The starting design is a nanobody that rests against a largely helical face of a HEPN domain-containing protein, mostly through its third binding loop, CDR3. All structures and changes in binding described here come from computer predictions, with no laboratory measurement behind them.

Target sequence: MIKIEIAEHINQYEYNEKVIEWCQSSEFPYYDWVIIITFYSALHKIDCCLHQIGLTDRDITSFRNEAKYGHQARNYEVMLNFKEIKQDYITLYTECRKLRYDQYKLNDISKEDLESFINIWYNKIKPFSLSKRSNSSKEIKRRRYKRKI

Starting nanobody: QVQLVESGGGLVQAGDSLRVSCAGSGFTFSRKSMGWFRQAPGKEREFVASINSKGTTNYADSVRGRFTISRDNAESMMYLQMNSLKPEDTAVYYCAAAFLFADITEDSDYAGYWGQGTQVTVSS

Predicted starting complex, target first:
């Protein structure tokens, strides 16, 4: 599926939460996978928020004048539009990407580190609300208007 | 629960030396990139120095050659030795720690953990 509805994004991060909670209750030992699942919960929440302010999946992935696409395009939009949670989201993104380096062993992630990472999702990003963000829509329209292909 | 507690700030005269310390608890200290930031009145917080888990250091240009960052992983302590202090070094100095494995850098939007800060005042 090339496009994902807001409801499908919500279904996906709610599914991911069930996996996270099962991993915590079962003492699932593969913490790097839980970090990845947690990051993608945040990604789906961000995509919901972007859709709510009028950005489509094309807008998120095809910011061509800045050579931004995929995660780079999403990160750029978060930094512009969701300043309250931008550091929280960029932290989740950066740490998830750092896990791809071979220099870290899978057992180097402590339970405290895992819990801290999960809590960024539950305490900061998940509760983020757009009801107070009418100025973000104006900012987005202004920036998109100024760009030429 | 992660805690970072700075100490060792104070009032000194230009040309003096001062050492500030950061005690870390609630995490595996040796695995974290650590750093010092500072904020002067009316200015944005700025990077001072960092030290990663491998001991690699980085310094802001304004402090290079005068300041030395170090860490004692056995005691969960980080230090900033500040020599040849100038009035421009007057600021609140903040300890920072990475969330997981990311490096603390000068240009990061990365949040991390922060202490409450310690005041350093350098008089003429």
């Amino acid at each position: 599926m090339i496009k994902i509805e807001i409801a499908e994004h919500i279904n996906q991060y709610e599914y991911n939460e069930k996996v996270i909670e099962w991993c915590q209750s079962s003492e699932f030992p593969y913490y790097d996978w839980v970090i990845i699942i947690t990051f993608y919960s945040a990604l789906h929440k961000i995509d919901c928020c972007l859709h709510q302010i009028g950005l489509t999946d094309r807008d998120i992935t095809s910011f061509r004048n800045e050579a931004k696409y995929g995660h780079q395009a999403r990160n750029y939009e978060v930094m512009l539009n969701f300043k309250e949670i931008k550091q929280d989201y960029i932290t989740l993104y950066t740490e998830c990407r750092k896990l791809r380096y071979d220099q870290y062993k899978l057992n180097d992630i402590s339970k405290e580190d895992l819990e801290s990472f999960i809590n960024i999702w539950y305490n900061k990003i998940k509760p983020f609300s757009l009801s107070k963000r009418s100025n973000s829509s104006k900012e987005i329209k202004r920036r998109r208007y100024k760009r030429k292909i | 629960q992660v805690q970072l507690v700075e100490s060792g700030g104070g009032l000194v005269q230009a040309g003096d030396s001062l050492r500030v310390s950061c005690a870390g608890s609630g995490f595996t200290f040796s695995r974290k990139s650590m750093g010092w930031f500072r904020q002067a009145p009316g200015k944005e917080r700025e990077f001072v120095a960092s030290i990663n888990s491998k001991g690699t250091t980085n310094y802001a240009d304004s402090v290079r050659g005068r300041f030395t960052i170090s860490r004692d992983n056995a005691e969960s302590m980080m230090y900033l030795q500040m020599n040849s202090l100038k009035p421009e070094d007057t600021a609140v100095y903040y300890c920072a720690a990475a969330f997981l494995f990311a490096d603390i850098t000068e240009d990061s939007d990365y949040a991390g953990y922060w202490g409450q800060g310690t005041q350093v005042t350098v008089s003429s």

Residues are numbered sequentially along each chain, without an antibody numbering scheme. In CDR3, Phe99, Leu100, Phe101 and Tyr110 cover a stretch of target surface that includes Thr91, Glu95, Ile109, Phe117 and Ile120. The backbone of nanobody residues 100 to 102 hydrogen bonds to target Glu95. From CDR1, Arg31 reaches target Asp108 and Lys32 forms a salt bridge with target Asp113.

Each variant carries substitutions in the nanobody and is compared with the working design, the best one so far.

Problem. Phe99 lies against target Thr91, Glu95, Ser116, Phe117 and Ile120, and Phe101 against target Leu99, Tyr104, Asp108 and Ile109. What follows from changing phenylalanine 99 to serine and phenylalanine 101 to asparagine?

Solution. Predicted affinity is far lower, and no reliable binding arrangement emerges. Small polar side chains probably cannot replace the nonpolar surface that the two rings bury.

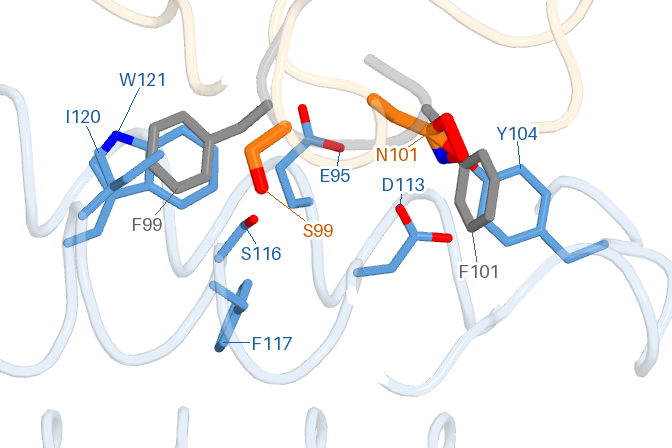
Phenylalanine 99 to serine and phenylalanine 101 to asparagine near target Glu95, Tyr104 and Phe117, with old side chains gray, new ones orange and target residues blue. Dashes in these pictures mark polar contacts in a single prediction; the text counts only contacts that most of the models share.

Problem. Ala111 has no lasting contact with the target. How does alanine 111 to isoleucine fare together with phenylalanine 99 to leucine, at the site beside target Phe117 and Ile120?

Solution. The pair is predicted to be helpful and enters the working design. Leu99 sits against target Asp113, Ser116 and Phe117, while Ile111 grazes Ser116. The nanobody shifts: its Val2 meets target Glu112, its Thr28 hydrogen bonds to target Asp108, and its Leu100 reaches target Ile35. Some contacts go, including the Leu100 backbone bond to target Glu95. Leucine may let the loop settle better while keeping the site nonpolar, though either substitution could contribute.

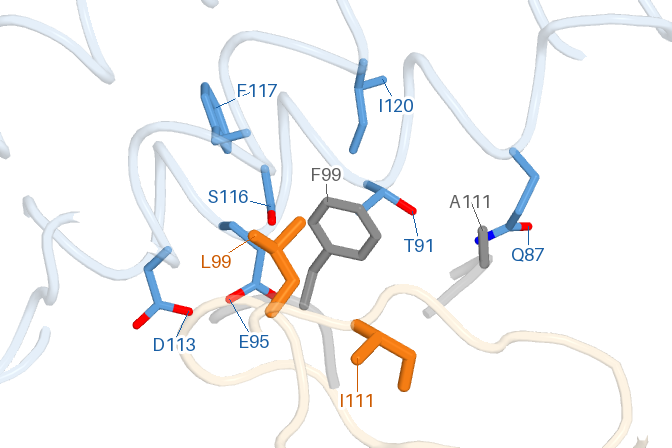
Phenylalanine 99 to leucine and alanine 111 to isoleucine, with target Asp113, Ser116 and Phe117.

Problem. Phe101 now touches target Asp108 and bonds through its backbone to target Glu95 and Lys98; the Ala102 backbone also bonds to Glu95. What do phenylalanine 101 to tyrosine and alanine 102 to valine do?

Solution. They are predicted to be very harmful. Tyr101 keeps the backbone bonds but loses the packing on target Asp108, and Val102 leans on target Glu95 without a hydrogen bond. The added hydroxyl may fit poorly, or the branched valine may disturb the loop.

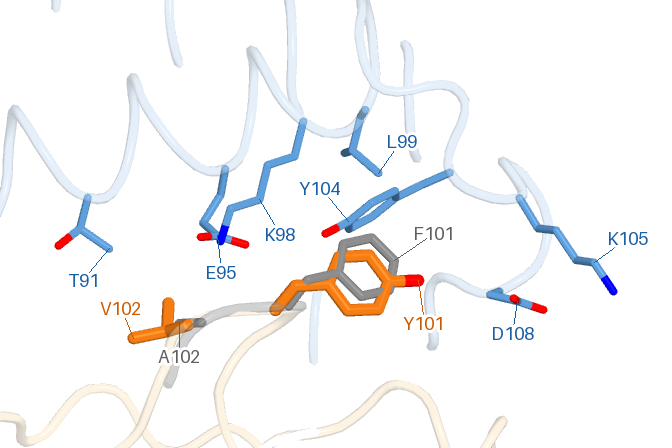
Phenylalanine 101 to tyrosine and alanine 102 to valine, with target Glu95, Lys98 and Asp108.

Problem. Suppose phenylalanine 101 to tyrosine, beside target Asp108, comes with asparagine 58 to aspartate, a CDR2 position with no stable target contact. What happens?

Solution. Predicted affinity falls steeply, and the nanobody cannot be placed with confidence. Tyr101 is common to this variant and the previous one, which suggests that its hydroxyl is unwelcome.

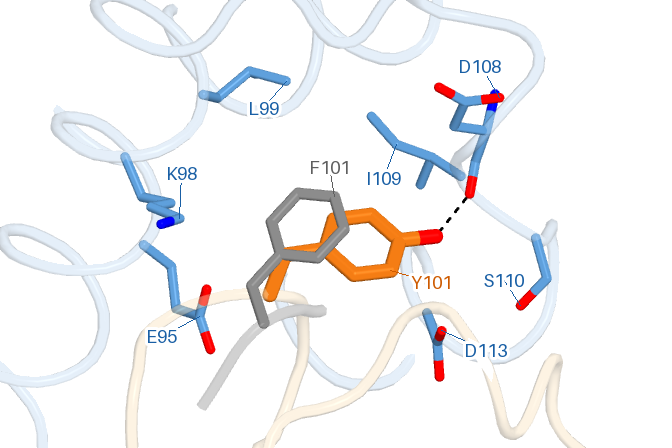
Phenylalanine 101 to tyrosine, with target Glu95, Lys98 and Asp108.

Problem. The Ala102 backbone bonds to target Glu95, and the nanobody's Tyr113 rests on target Glu112. What is the effect of alanine 102 to glutamate with tyrosine 113 to lysine?

Solution. The prediction is strongly harmful, with no dependable pose. Glu102 would put a negative charge next to target Glu95, so repulsion is a plausible cause.

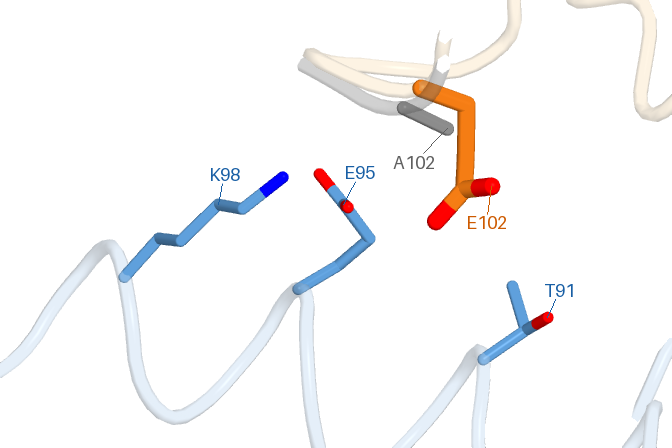
Alanine 102 to glutamate, with target Thr91, Glu95 and Lys98.

Problem. The nanobody's Asp109 makes no consistent contact in the working design. What if aspartate 109 to serine accompanies tyrosine 113 to lysine, next to target Glu112?

Solution. Predicted affinity is higher, and both substitutions are kept. The contacts do not explain it: Ser109 stays clear of the target, Lys113 only brushes target Glu112, and the nanobody's Gly112 loses a backbone bond to target Ser116. Removing a negative charge and adding a positive one may suit this acidic surface. The result also points to Glu102 as the trouble in the previous variant.

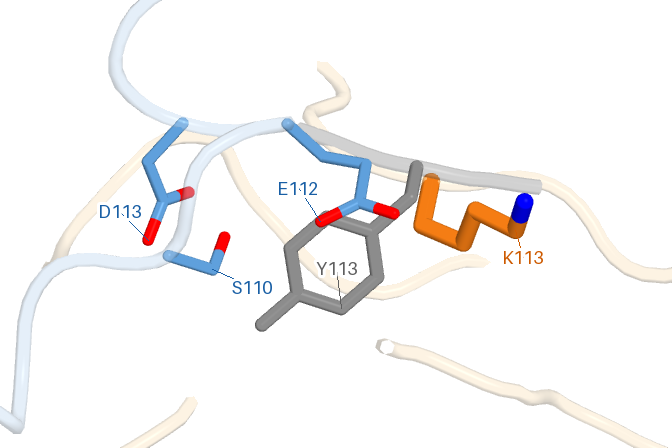
Tyrosine 113 to lysine, with target Ser110, Glu112 and Asp113.

Problem. Tyr110 now packs against target Gln87, Asp88, Thr91 and Ile120, and hydrogen bonds to both the side chain and backbone of Asp88. Ser108 just reaches target Gln87. How do serine 108 to glutamine and tyrosine 110 to valine compare?

Solution. Predicted affinity drops sharply. Gln108 finds no steady partner, and Val110 keeps only a slight touch on target Thr91. Packing gained elsewhere does not compensate, and nanobody Thr28 loses its bond to target Asp108. Valine is probably too short to fill the ring's place.

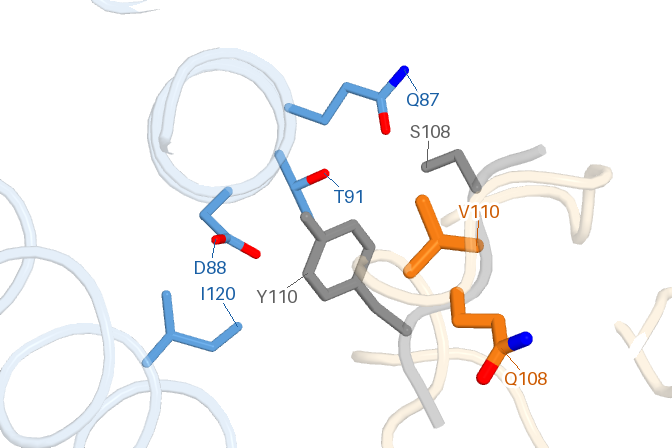
Tyrosine 110 to valine and serine 108 to glutamine, with target Gln87, Asp88, Thr91 and Ile120.

Problem. Asn52 in CDR2 has no regular target contact, while Ala102 both touches and bonds to target Glu95. What comes of asparagine 52 to serine with alanine 102 to valine?

Solution. The pair is predicted to be harmless but brings no gain, so the working design stays. Ser52 makes no lasting contact, and Val102 packs on target Glu95 without the backbone bond. Valine seems tolerable here, adding to the suspicion that Tyr101 caused the earlier loss.

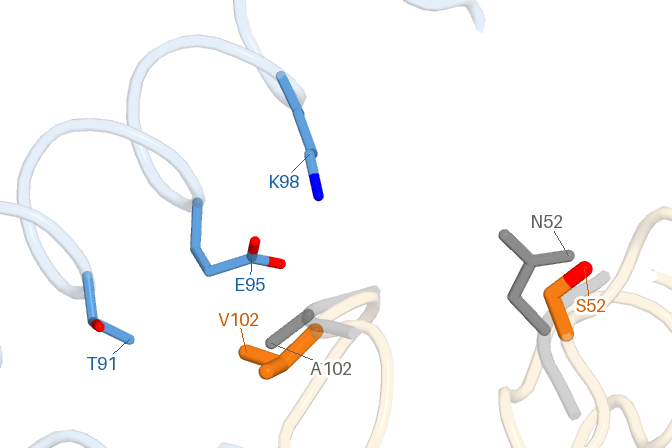
Alanine 102 to valine and asparagine 52 to serine, with target Thr91, Glu95 and Lys98.

Problem. The nanobody's Leu99 contacts target Asp113, Ser116 and Phe117, and its Tyr110 bonds to target Asp88. What is expected from leucine 99 to glutamine and tyrosine 110 to arginine?

Solution. A large loss of predicted affinity follows, and the pose becomes uncertain. Arginine could in principle pair with target Asp88, but two flexible polar side chains probably cover target Phe117 and Ile120 poorly.

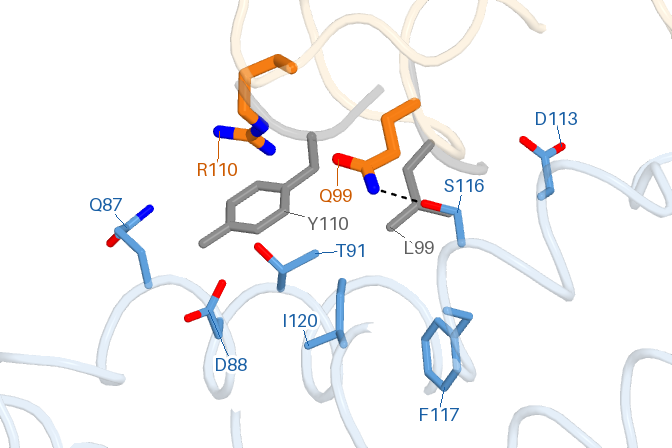
Tyrosine 110 to arginine and leucine 99 to glutamine, with target Asp88, Phe117 and Ile120.

Problem. Consider serine 108 to asparagine, at the edge of target Gln87, with tyrosine 110 to phenylalanine, beside target Asp88. Which way does the prediction move?

Solution. Predicted affinity is lower, though less drastically than with Val110. Phe110 keeps all the ring's packing partners but cannot hydrogen bond to target Asp88, and Asn108 has no steady contact. The tyrosine hydroxyl therefore appears to contribute, although position 108 may share the blame.

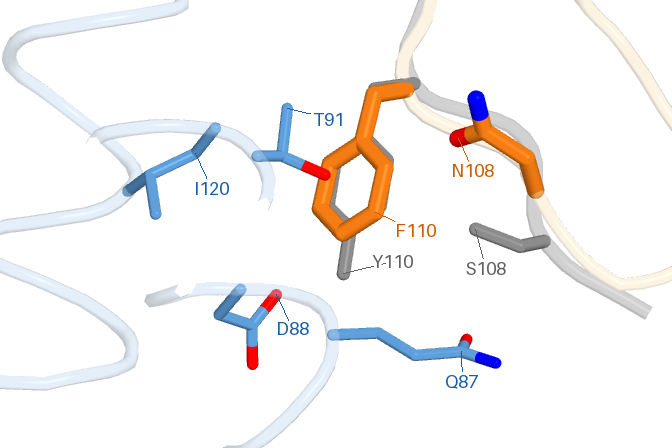
Tyrosine 110 to phenylalanine and serine 108 to asparagine, with target Gln87, Asp88, Thr91 and Ile120.

Problem. Arg31 forms a salt bridge with target Asp108 and bonds to the backbone of target Gln103. Gly112 skims target Glu112, Asp113 and Ser116. What do arginine 31 to glycine and glycine 112 to aspartate bring?

Solution. This variant is predicted to be highly harmful. Gly31 loses the arginine's contacts, and nanobody Phe101 moves off target Asp108 toward Lys98 and Leu99. Asp112 gains hydrogen bonds to target Ser116 and the Asp113 backbone, but sits close to the negative charge of Asp113. The lost salt bridge and the repulsion likely outweigh the new bonds.

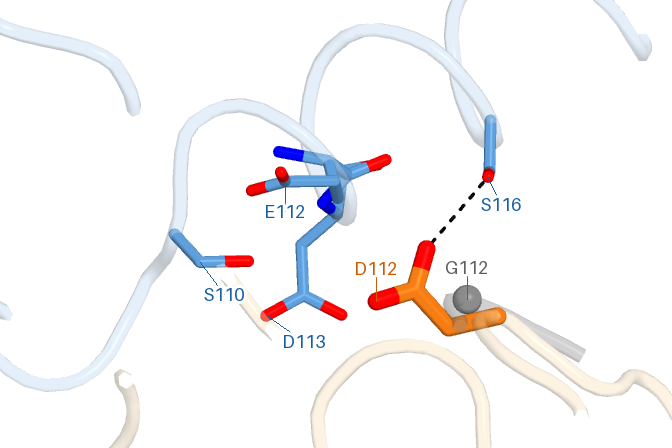
Glycine 112 to aspartate, with target Glu112, Asp113 and Ser116.

Problem. With Arg31 paired to target Asp108 and the nanobody's Leu99 against target Phe117, what results from arginine 31 to glutamine and leucine 99 to tyrosine?

Solution. Predicted affinity is much lower, with no trustworthy pose. Glutamine cannot form the salt bridge, and tyrosine may be too bulky or polar for the shifted interface.

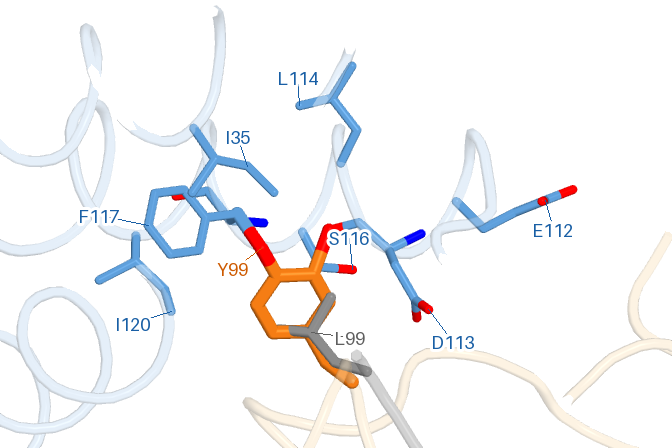
Leucine 99 to tyrosine, with target Asp113, Ser116, Phe117 and Ile120.

Problem. Leu100 nestles among target Ile35, Glu95, Ile109, Asp113 and Phe117, and Phe101 lies on target Tyr104 and Asp108. How do leucine 100 to lysine and phenylalanine 101 to asparagine perform?

Solution. They are predicted to do great harm, leaving the placement unresolved. Despite the nearby acids, lysine would probably bury its charge among nonpolar residues, while asparagine gives up the ring's packing.

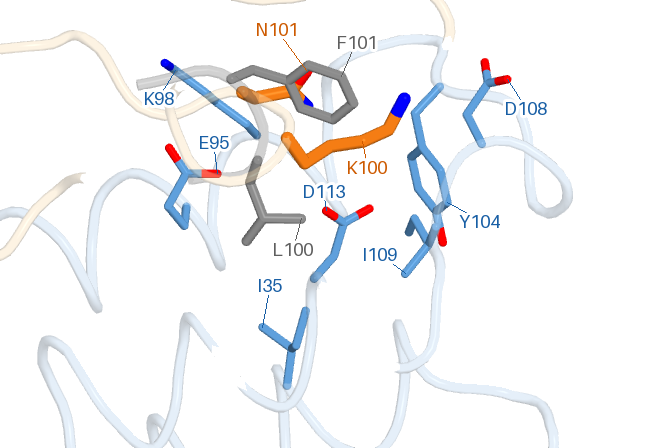
Leucine 100 to lysine and phenylalanine 101 to asparagine, with target Ile35, Glu95, Tyr104 and Ile109.

Problem. Take arginine 31 to threonine, opposite target Asp108, and leucine 100 to phenylalanine, beside target Ile35 and Ile109. What is the outcome?

Solution. Predicted affinity declines heavily, and no convincing complex forms. The ring may overfill the leucine's pocket, but the missing salt bridge could also account for the loss.

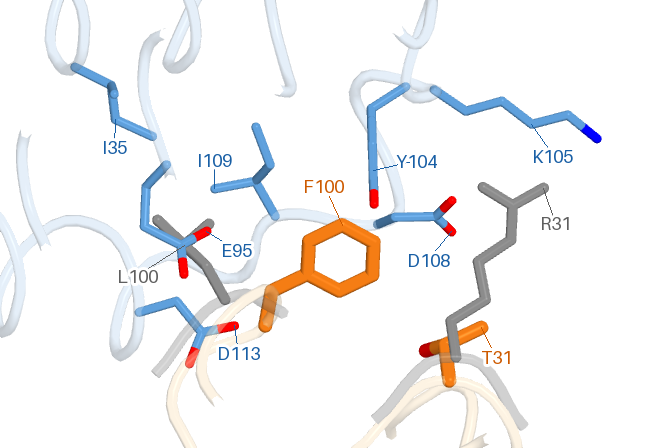
Leucine 100 to phenylalanine and arginine 31 to threonine, with target Ile35, Asp108 and Ile109.

Problem. The nanobody's Leu99 and Gly112 both border target Asp113 and Ser116. What about leucine 99 to tyrosine with glycine 112 to arginine?

Solution. The combination is predicted to be severely harmful, and the pose is unreliable. Arginine's charge should suit the nearby acids, but two enlarged side chains may crowd the same helix. Tyr99 has now appeared in two large losses.

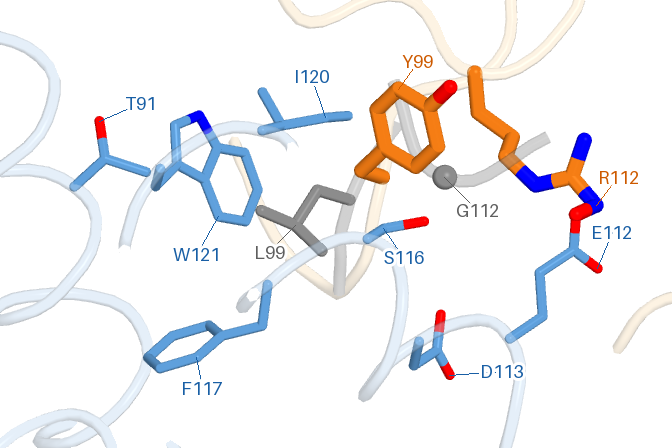
Leucine 99 to tyrosine and glycine 112 to arginine, with target Glu112, Asp113, Ser116 and Phe117.

Problem. The nanobody's Leu99 covers target Phe117, and its Tyr110 spans target Asp88 and Ile120. What happens with leucine 99 to arginine and tyrosine 110 to serine?

Solution. Predicted affinity is far lower, without a settled pose. Arginine brings charge to a partly nonpolar site, and serine's hydroxyl probably falls short of where tyrosine's reaches.

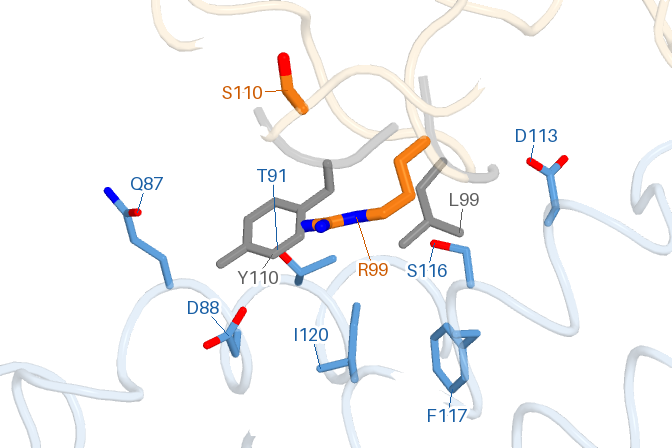
Leucine 99 to arginine and tyrosine 110 to serine, with target Asp88, Phe117 and Ile120.

Problem. Tyr110 bonds to target Asp88, and Gly112 lightly meets target Glu112, Asp113 and Ser116. How do tyrosine 110 to threonine and glycine 112 to tyrosine fare?

Solution. The exchange is predicted to be harmful. Thr110 hardly reaches target Thr91, while Tyr112 packs on target Glu112 and Asp113. Nearby contacts rearrange, with nanobody Leu100 leaving target Ile35 for target Leu99. The new ring may recover part of what the old one supplied.

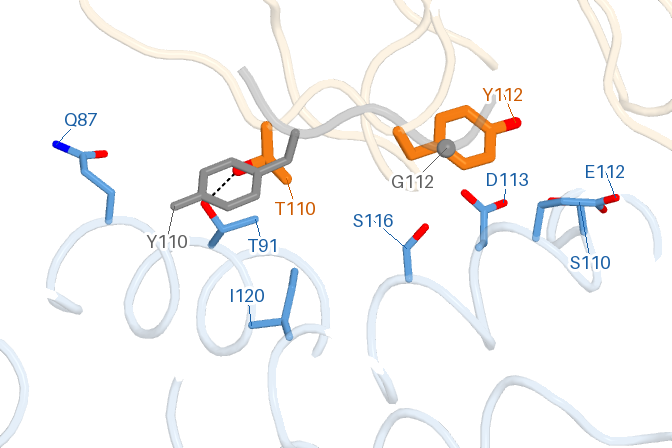
Tyrosine 110 to threonine and glycine 112 to tyrosine, with target Thr91, Glu112 and Asp113.

Problem. Asn52 holds no steady contact, and Gly112 skims target Glu112, Asp113 and Ser116. What is the effect of asparagine 52 to serine with glycine 112 to alanine?

Solution. Predicted affinity rises, and this variant becomes the working design. The contacts offer no explanation, as Ser52 stays free and Ala112 makes the same light touches. Ser52 brought no gain alongside Val102, so alanine is the likelier contributor, perhaps by stiffening the loop.

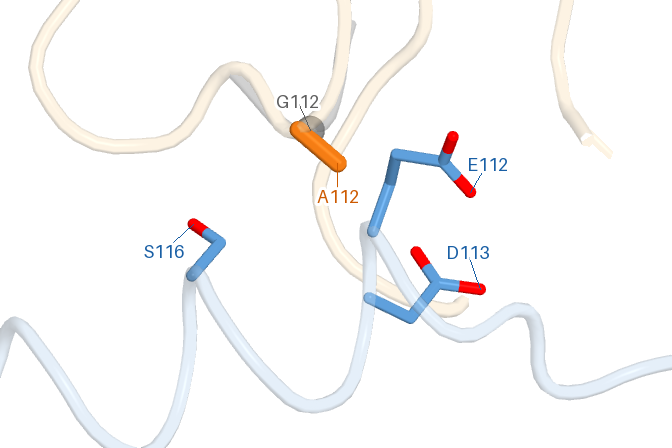
Glycine 112 to alanine, with target Glu112, Asp113 and Ser116.

That variant is the best overall, with a confidently modelled interface and far higher predicted affinity than the start. It carries Ser52, Leu99, Ser109, Ile111, Ala112 and Lys113.

Final nanobody: QVQLVESGGGLVQAGDSLRVSCAGSGFTFSRKSMGWFRQAPGKEREFVASISSKGTTNYADSVRGRFTISRDNAESMMYLQMNSLKPEDTAVYYCAAALLFADITEDSSYIAKWGQGTQVTVSS

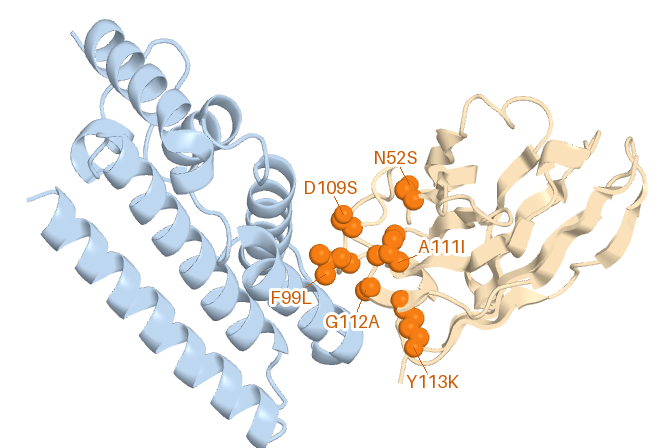
The whole final complex, with the target pale blue, the nanobody pale orange and side chains that differ from the start as orange spheres.

The predictions favor a nonpolar core in CDR3: leucine at nanobody position 99 against target Phe117, leucine at 100 among target Ile35, Ile109 and Phe117, and phenylalanine at 101, with the loop's backbone bonding to target Glu95 and Lys98. Position 110 does best as tyrosine, whose ring covers target Thr91 and Ile120 while its hydroxyl can bond to Asp88. Around this core, the favored design meets the target's acids with positive or hydrogen-bonding groups: Arg31 and Thr28 at target Asp108, and Lys32 at target Asp113. Small neutral residues suit nanobody positions 109 and 112, and lysine fits at 113.

Since substitutions come in pairs, individual preferences remain inferences. The predictions argue against polar or charged side chains at nanobody positions 99 to 101, tyrosine included, against acids at 102 or 112, and against giving up Arg31 or Tyr110.